Designing a minibinder against a DUF3846 domain-containing protein

The target is a DUF3846 domain-containing protein from Clostridia.

Target sequence: MNDNNNLIRILIVEPQKQPYVKDIENDFRAMQAVVGGPIEYSYLTDDAHIYCNEEGKLLGLTGNRRIDNGDVIAGTFFICGDNGYGEDISLTDEQVAQYTERFKEPEYFSYKEMDNMVIARVKPAVNIDDFLAQMEFVQDDEEDLEL

Starting binder sequence: MTVEEALELLVRKAEREGMHLSEFVARALILFTIEKGLPPDLMVSVLARMRDDGVVVVYVGSKPEYEELFREVLEDIRRFLERVLGAPVILKPR

The two are predicted to dock like this:
């Protein structure tokens, strides 16, 4: 199969380094290779988005850059274009210049700062019994409350 | 068991075992959805941090299909979290 047009132009941002451009295959394996693990989407602008390591903070990866929602991304991330429907497309030359300038200066984050940036998933529970099961409460916890 | 009793269990677990602020808030929000009869999957992610001045800043993600409902209950969520945390809360959609 001829996939010459399956490359996308992305901007890679590594901790404590300046951004750089790379062409990668437009598939999840190539993207995972860039970030070093499962990818997580993050909003950047209406015409571009970020992929980073989904487990970056849990793994203790180095804090990289702060983004507009207050989050600090842990580890290497990259930027690619967004066509308004969340699809991954190449960055334009203007976008490369824009985001290179935006993330040009390395940022440094202490261990304490990164610990404060942990994102927690909310696991649905339909009632209190489901909630308690998720919390791994055991009989001893309930007896401590002397129910 | 009431939601308030479940909140007390959550607080005791957090004190006994240590719990990151984001995890504590995420679990408290599960109890909020139960208490208010909201969809269990309304909120999907939480980032919470405490500023040096004691204000807790909380970013909450929701599923796209709940966008309108989520916006309608944002202030109720903020007030709930202020009560649970005993601190001023700034709540933002993530």
């Amino acid at each position: 199969m001829n996939d010459n047009n399956n490359l996308i132009r992305i901007l890679i941002v590594e901790p404590q380094k300046q951004p750089y451009v790379k062409d990668i295959e437009n598939d999840f394996r190539a993207m995972q290779a860039v970030v070093g693990g499962p990818i997580e989407y993050s909003y950047l602008t209406d015409d571009a988005h970020i992929y980073c390591n989904e487990e970056g903070k849990l793994l203790g990866l180095t804090g990289n850059r702060r983004i507009d929602n207050g989050d600090v991304i842990a580890g290497t991330f990259f930027i690619c274009g967004d066509n308004g429907y969340g699809e991954d497309i190449s960055l334009t030359d203007e976008q490369v210049a824009q985001y290179t300038e935006r993330f040009k200066e390395p940022e440094y984050f202490s261990y304490k700062e990164m610990d404060n940036m942990v994102i927690a998933r909310v696991k649905p529970a339909v009632n209190i019994d489901d909630f308690l099961a998720q919390m791994e409460f055991v009989q001893d916890d309930e007896e401590d409350l002397e129910l | 068991m009431t939601v308030e009793e479940a909140l007390e269990l959550l607080v005791r677990k957090a004190e006994r075992e240590g719990m990151h602020l984001s995890e504590f808030v995420a679990r408290a929000l599960i109890l909020f959805t139960i208490e208010k009869g909201l969809p269990p999957d309304l909120m999907v992610s939480v980032l919470a941090r405490m500023r040096d001045d004691g204000v807790v800043v909380v970013y909450v993600g929701s599923k796209p299909e709940y966008e309108e409902l989520f916006r309608e209950v944002l202030e109720d969520i903020r007030r709930f979290l202020e009560r649970v945390l005993g601190a001023p809360v700034i709540l933002k959609p993530r």

All structures and binding effects here are computed rather than measured, so they may be mistaken.

Step 1 makes His20→Tyr + Ile30→Val in the starting binder, and the pair ranks better. In a loop, His20 touches target Asp115, Asn116 and Val118 and hydrogen-bonds to the Asp115 backbone, while tyrosine simply hydrogen-bonds to Asp115. On helix 2, the smaller valine gives up target Val122 but keeps Ala125 and Phe131. Neither mutation can be credited alone. Both enter the baseline, the best design so far, on which each new step is built and judged.

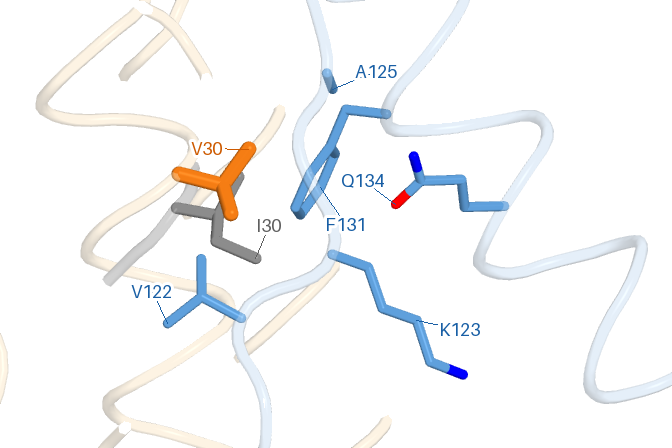
Ile30→Val, with the old side chain in gray, the new one in orange and target residues, including Val122, Ala125 and Phe131, in blue. The close-ups each come from a single predicted structure, whose polar contacts are dashed; the text counts only contacts that most of the models share.

Step 2, Ser45→Asp on strand 1, leaves the ranking about the same. Serine only grazes target Ile119, Ala120 and Val122, and aspartate does likewise while also brushing Arg121. Neither makes a firm contact, and the baseline keeps serine.

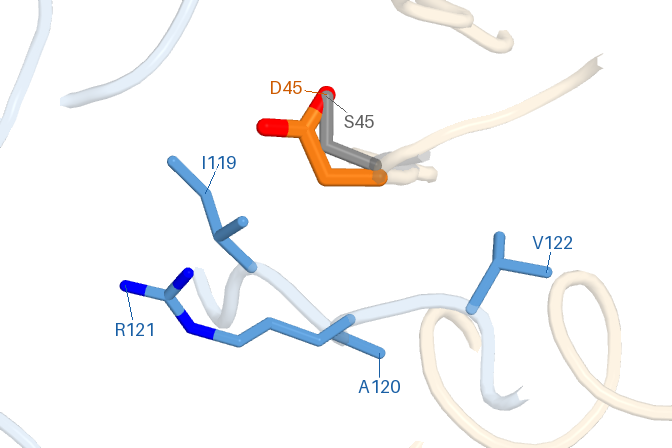
Ser45→Asp beside target Ile119 to Val122, with the old binder laid onto the new pose.

Step 3 tries Val30→Ser, which the calculation disfavors. Serine still touches target Phe131 and adds a hydrogen bond to the Lys123 backbone, but loses Ala125. A polar group must shed water to enter an interface, so the new bond probably fails to repay the lost hydrophobic packing. Valine stays.

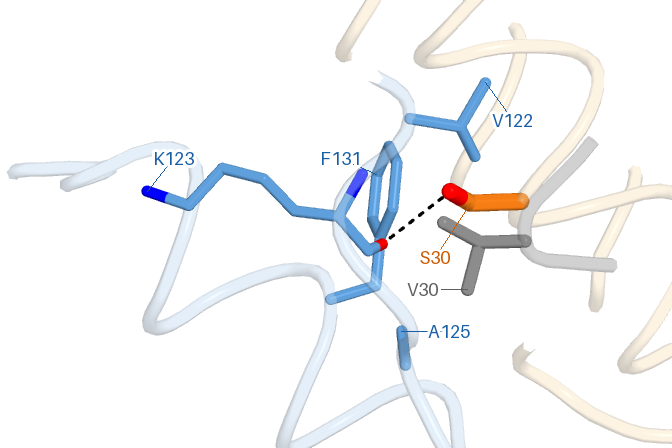
Val30→Ser among target Val122, Lys123, Ala125 and Phe131.

In step 4, Val3→Glu + Leu47→Thr ranks worse. In the baseline, Val3 on helix 1 rests against target Ile128, and Leu47 on strand 1 against target Met117 and Ile119. The variant cannot be placed reliably on the target, so its contacts are unknown. Making hydrophobic sites more polar is a plausible cause, but either mutation could be responsible, and both are dropped.

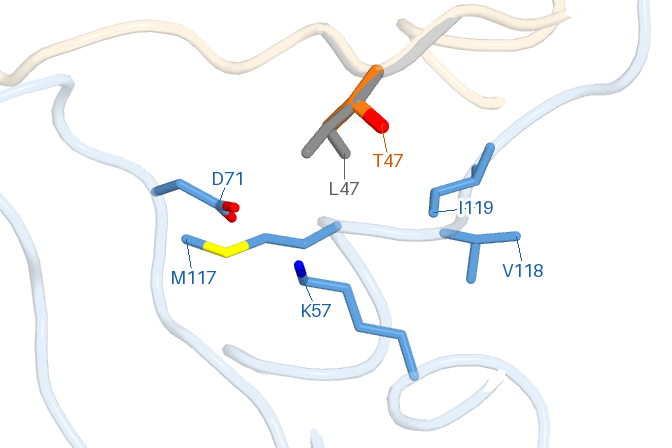
Leu47→Thr near target Met117 and Ile119, with the variant laid onto the earlier design's pose.

Step 5 introduces Leu21→Lys at the start of helix 2, and the modelled interaction gets much stronger. Leucine has no stable partner on the target. Lysine lies against target Asp115, forming a salt bridge and a backbone hydrogen bond with it. Elsewhere, binder Lys13 and Met19 both gain contact with target Leu58. Pairing opposite charges likely anchors this end of the helix and the adjoining loop. Lys21 joins the baseline.

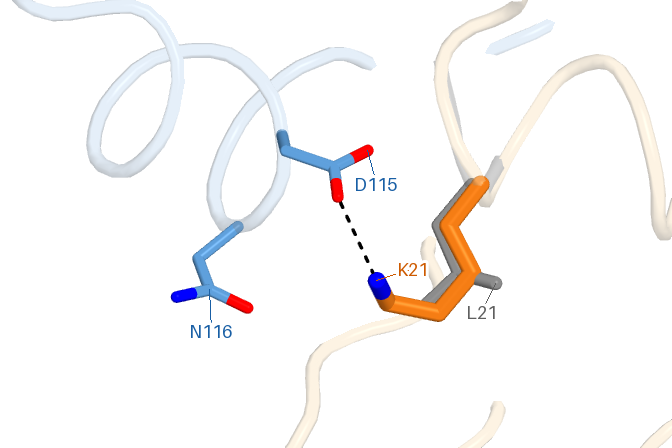
Leu21→Lys beside target Asp115 and Asn116, with the old binder laid onto the new pose.

Step 6 repeats Ser45→Asp, now with Lys21 present, and it ranks better. Where serine only skims the target strand, aspartate settles against Ile119. On helix 1, binder Glu8, Leu10 and Arg12 gain packing with target Leu145, Phe131 and Asp144, respectively. Attraction to nearby target Arg121 may contribute, although no salt bridge appears. Comparison with step 2 shows that a mutation's predicted value can depend on the rest of the design. Asp45 is carried forward.

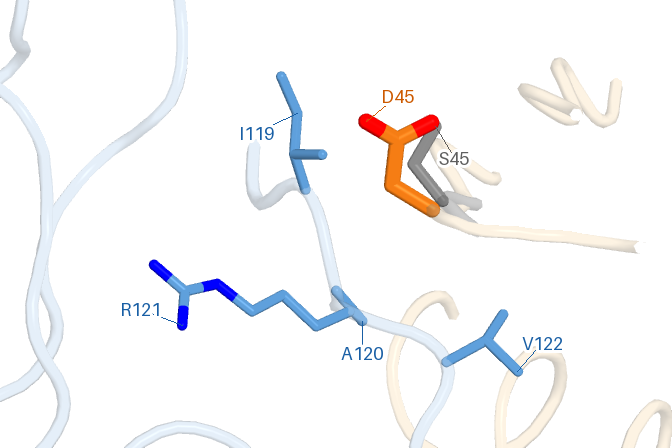
Ser45→Asp alongside target Ile119, Ala120, Arg121 and Val122.

With step 7, Leu31→Met on helix 2, the design ranks far worse. Both side chains touch target Phe131, but binder Leu10 loses that ring, and binder Val3 and Glu8 lose target Ile128 and Leu145. Branched leucine may support the placement of helix 1 better than flexible methionine does, even though both are hydrophobic. Leucine is retained.

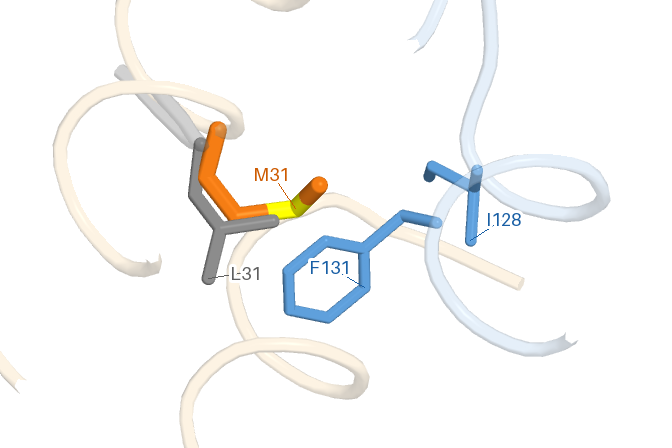
Leu31→Met next to target Ile128 and Phe131.

Step 8, Met50→Glu on strand 1, is strongly disfavored by the calculation. The backbone hydrogen bond to target Asn116 survives, so the local contact does not explain the result. Farther away, binder Glu8, Leu10 and Arg12 lose packing against the target, which suggests an indirect effect. The baseline is unchanged.

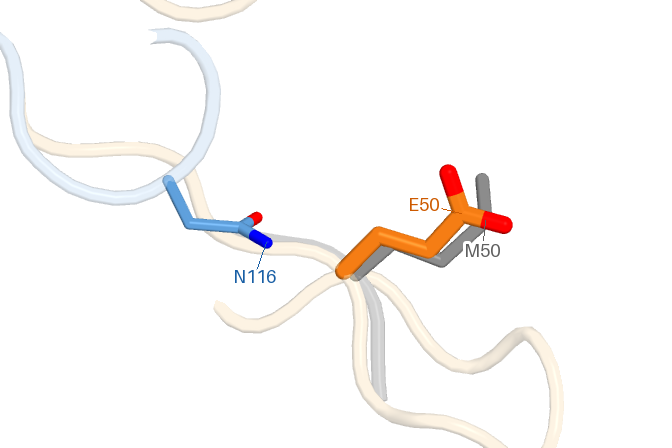
Met50→Glu beside target Asn116.

Step 9 makes Tyr20→Lys, and the modelled interaction gets much weaker. In the current baseline, Tyr20 nestles among target Lys57, Gly60, Tyr111, Met114, Asp115 and Val118. It hydrogen-bonds to the backbone of target Gly60 and Leu61, and its own backbone pairs with that of Lys57. Lysine holds none of these contacts steadily. The site appears to suit a broad, rigid ring with a polar tip, and tyrosine stays.

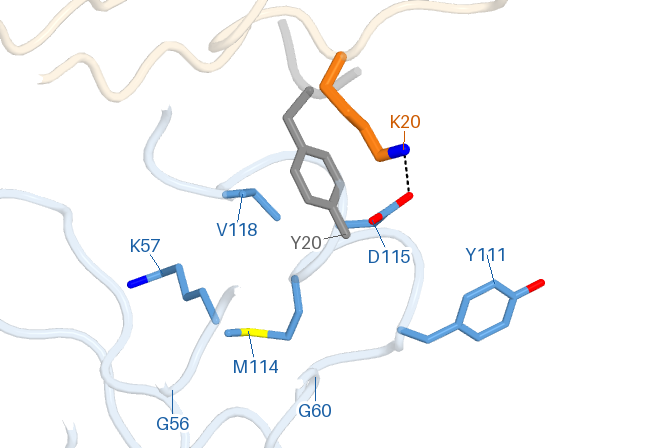
Tyr20→Lys with target residues including Lys57, Gly60, Tyr111, Met114 and Asp115.

Step 10 combines Lys13→Tyr + Lys21→Leu and ranks far worse. On helix 1, Tyr13 keeps the lysine's contacts with target Met135 and Phe137 but loses Leu58 and the hydrogen bond to the Glu136 backbone. Leucine at binder position 21 removes that position's links to target Asp115. Undoing step 5 probably accounts for much of the decline, so the effect of Tyr13 alone is unknown. Both lysines remain.

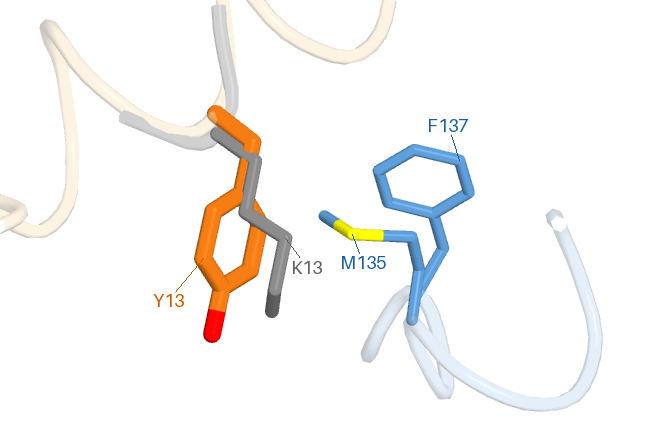
Lys13→Tyr near target Met135 and Phe137, with the old binder laid onto the new pose.

In step 11, Asp45→Ala ranks worse. Aspartate's packing against target Ile119 gives way to glancing contact along the strand, and binder Glu8, Leu9 and Lys13 lose contacts too. Alanine is both shorter and uncharged, and either difference could matter. It is not adopted.

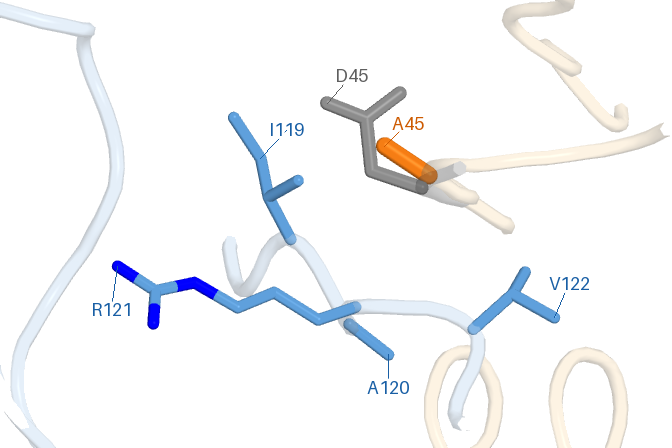
Asp45→Ala facing target Ile119, Ala120, Arg121 and Val122.

Step 12 tries Asp45→Arg, which the calculation strongly disfavors. Despite its length, arginine also fails to settle against target Ile119, and it brings a positive charge near target Arg121. With Lys21 present, negative aspartate leads, neutral serine and alanine trail, and positive arginine falls far behind. That order suggests an electrostatic preference, though step 2 shows that aspartate does not help in every background. Asp45 stays.

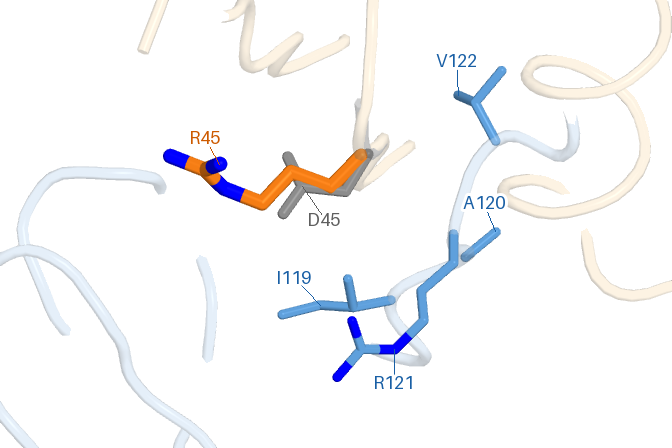
Asp45→Arg beside target Ile119 to Val122, with the old binder laid onto the new pose.

After step 13, Arg27→Lys on helix 2, the modelled interaction gets weaker. Both residues lie against target Phe131 and Met135, hydrogen-bond to Gln134 and sit near the similarly charged Lys123. These contacts offer no explanation, although binder Glu8, Leu9 and Arg12 lose packing near the target's C terminus while some contacts form elsewhere. The baseline keeps arginine.

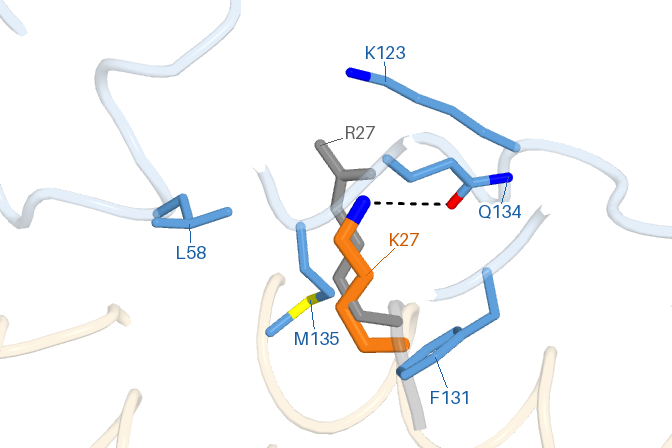
Arg27→Lys among target Lys123, Phe131, Gln134 and Met135.

Step 14, Tyr20→Asp + Leu47→Val, ranks far worse. Of tyrosine's many target partners, aspartate reaches only Val118. On strand 1, valine keeps target Ile119 but loses Met117. Removing the ring is a likely cause given step 9, but the shorter strand residue may share the cost. Neither mutation is kept.

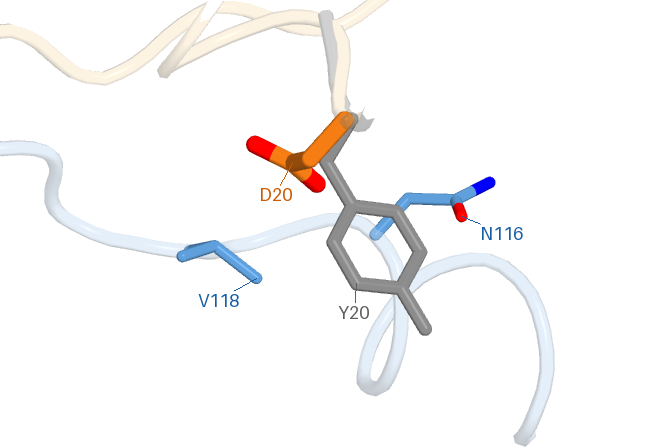
Tyr20→Asp near target Asn116 and Val118, with the old binder laid onto the new pose.

Step 15 makes Glu8→Asn on helix 1, and the ranking hardly moves. Glutamate touches target Leu145, whereas asparagine has no lasting contact with the target. That contact seems dispensable, or is offset by a new one between binder Glu17 and target Leu58. Its loss in other steps is therefore unlikely to explain those results alone. Glu8 remains.

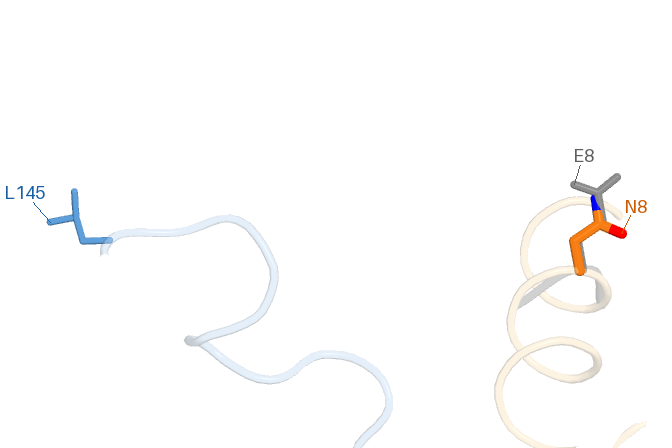
Glu8→Asn beside target Leu145.

In step 16, Met50→Arg makes the modelled interaction much weaker. The backbone hydrogen bond to target Asn116 disappears, as does the one from binder Gly18 to target Tyr111. Glutamate keeps the Asn116 bond and is also strongly disfavored, so a more consistent inference is that position 50 tolerates charge of either sign poorly. Methionine stays.

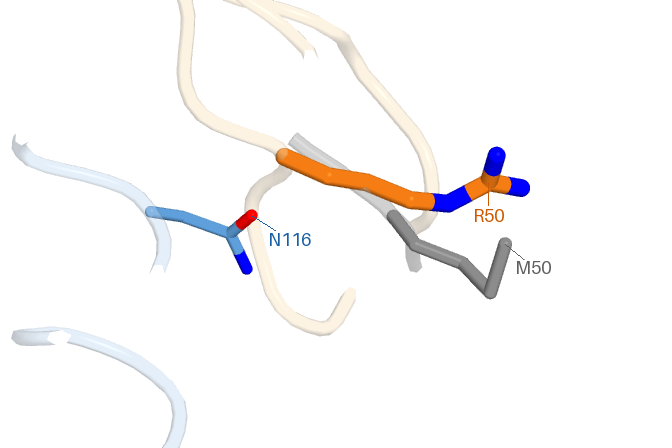
Met50→Arg next to target Asn116.

Step 17 changes the loop after helix 1 with Gly18→Leu + Met19→Tyr, and the result ranks far worse. Both original residues make backbone hydrogen bonds to target Tyr111, and Met19 also touches target Leu58. In the variant the binder shifts, Leu18 merely brushes target Asn116, and Tyr19 finds no stable partner. Glycine may allow a turn that leucine cannot adopt, but the two effects are not separated. The original pair is kept.

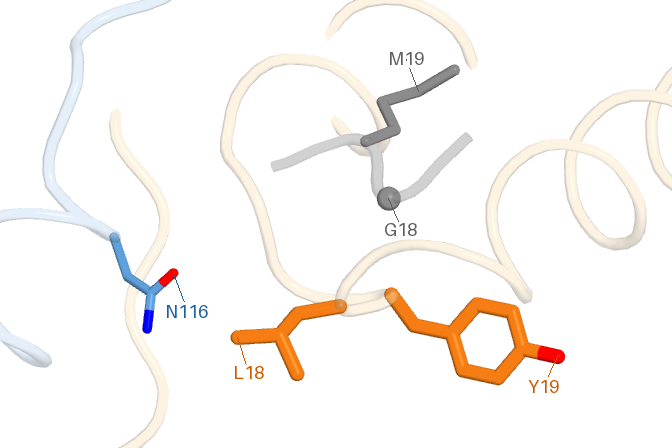
Gly18→Leu + Met19→Tyr near target Asn116, with the old binder laid onto the new pose.

Step 18, Glu17→Arg on helix 1, is heavily disfavored by the calculation. Glutamate lies loosely by target Leu58, Leu59 and Gly60, while arginine meets Val138 instead. Binder Leu9 loses target Phe137 and Asp141. Reversing the charge near binder Lys13 and Arg16 may disturb how the helix sits, though the contacts do not establish this. Glutamate is retained.

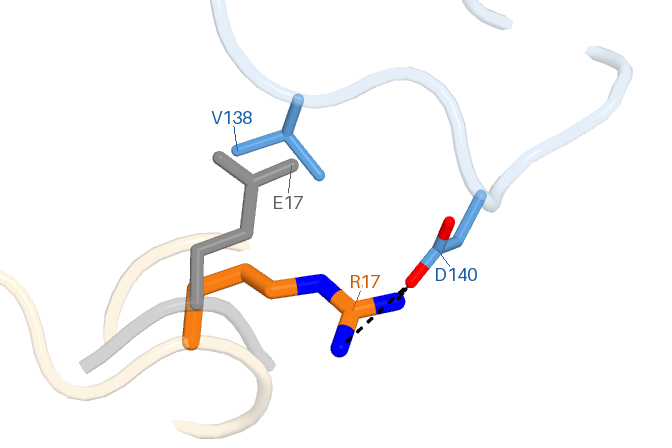
Glu17→Arg near target Val138 and Asp140, with the old binder laid onto the new pose.

The best design overall is the baseline from step 6, carrying His20→Tyr + Leu21→Lys + Ile30→Val + Ser45→Asp. It ranks far better than the start, and its interface is predicted with confidence.

Final binder sequence: MTVEEALELLVRKAEREGMYKSEFVARALVLFTIEKGLPPDLMVDVLARMRDDGVVVVYVGSKPEYEELFREVLEDIRRFLERVLGAPVILKPR

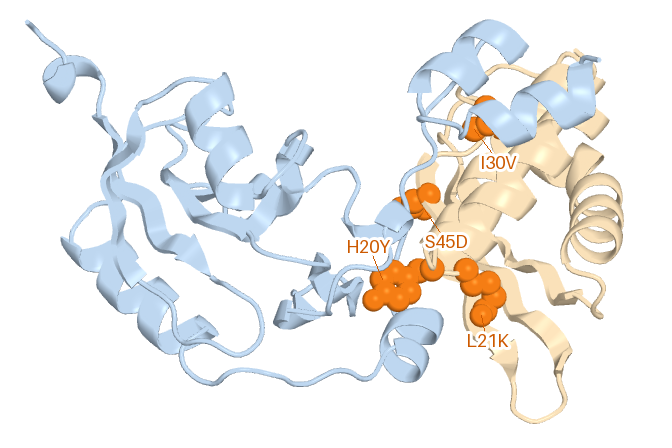
The whole final complex, with the target in pale blue, the binder in pale orange and the side chains that differ from the start as orange spheres.

Against this target, the predictions favor a binder anchored around the loop between its first two helices. Binder Tyr20 fills the site between target Lys57 to Leu61 and Tyr111 to Val118, while a positive lysine at binder position 21 pairs with target Asp115. Binder Gly18 and Met19 present their backbone to target Tyr111.

They also favor closely fitted hydrophobic side chains around target Phe131, supplied by binder Leu10, Val30 and Leu31, with arginine preferred to lysine at position 27. Binder Val44 and Val46 pair backbone to backbone with target Val122 and Ala120, accompanied by an acidic Asp45 and a hydrophobic Leu47 over target Ile119. Binder Arg12 and Arg16 form salt bridges with target Asp144 and Asp141, although no step tests them directly.

The changes to avoid in the binder, as far as these predictions go, are trading the ring at position 20 for a charged side chain, placing charge at 50, and putting arginine at 17 or 45, alanine at 45 or serine at 30. Even conservative swaps at 27 and 31 are disfavored, so keeping a residue's own contacts does not guarantee that the predicted binding is preserved.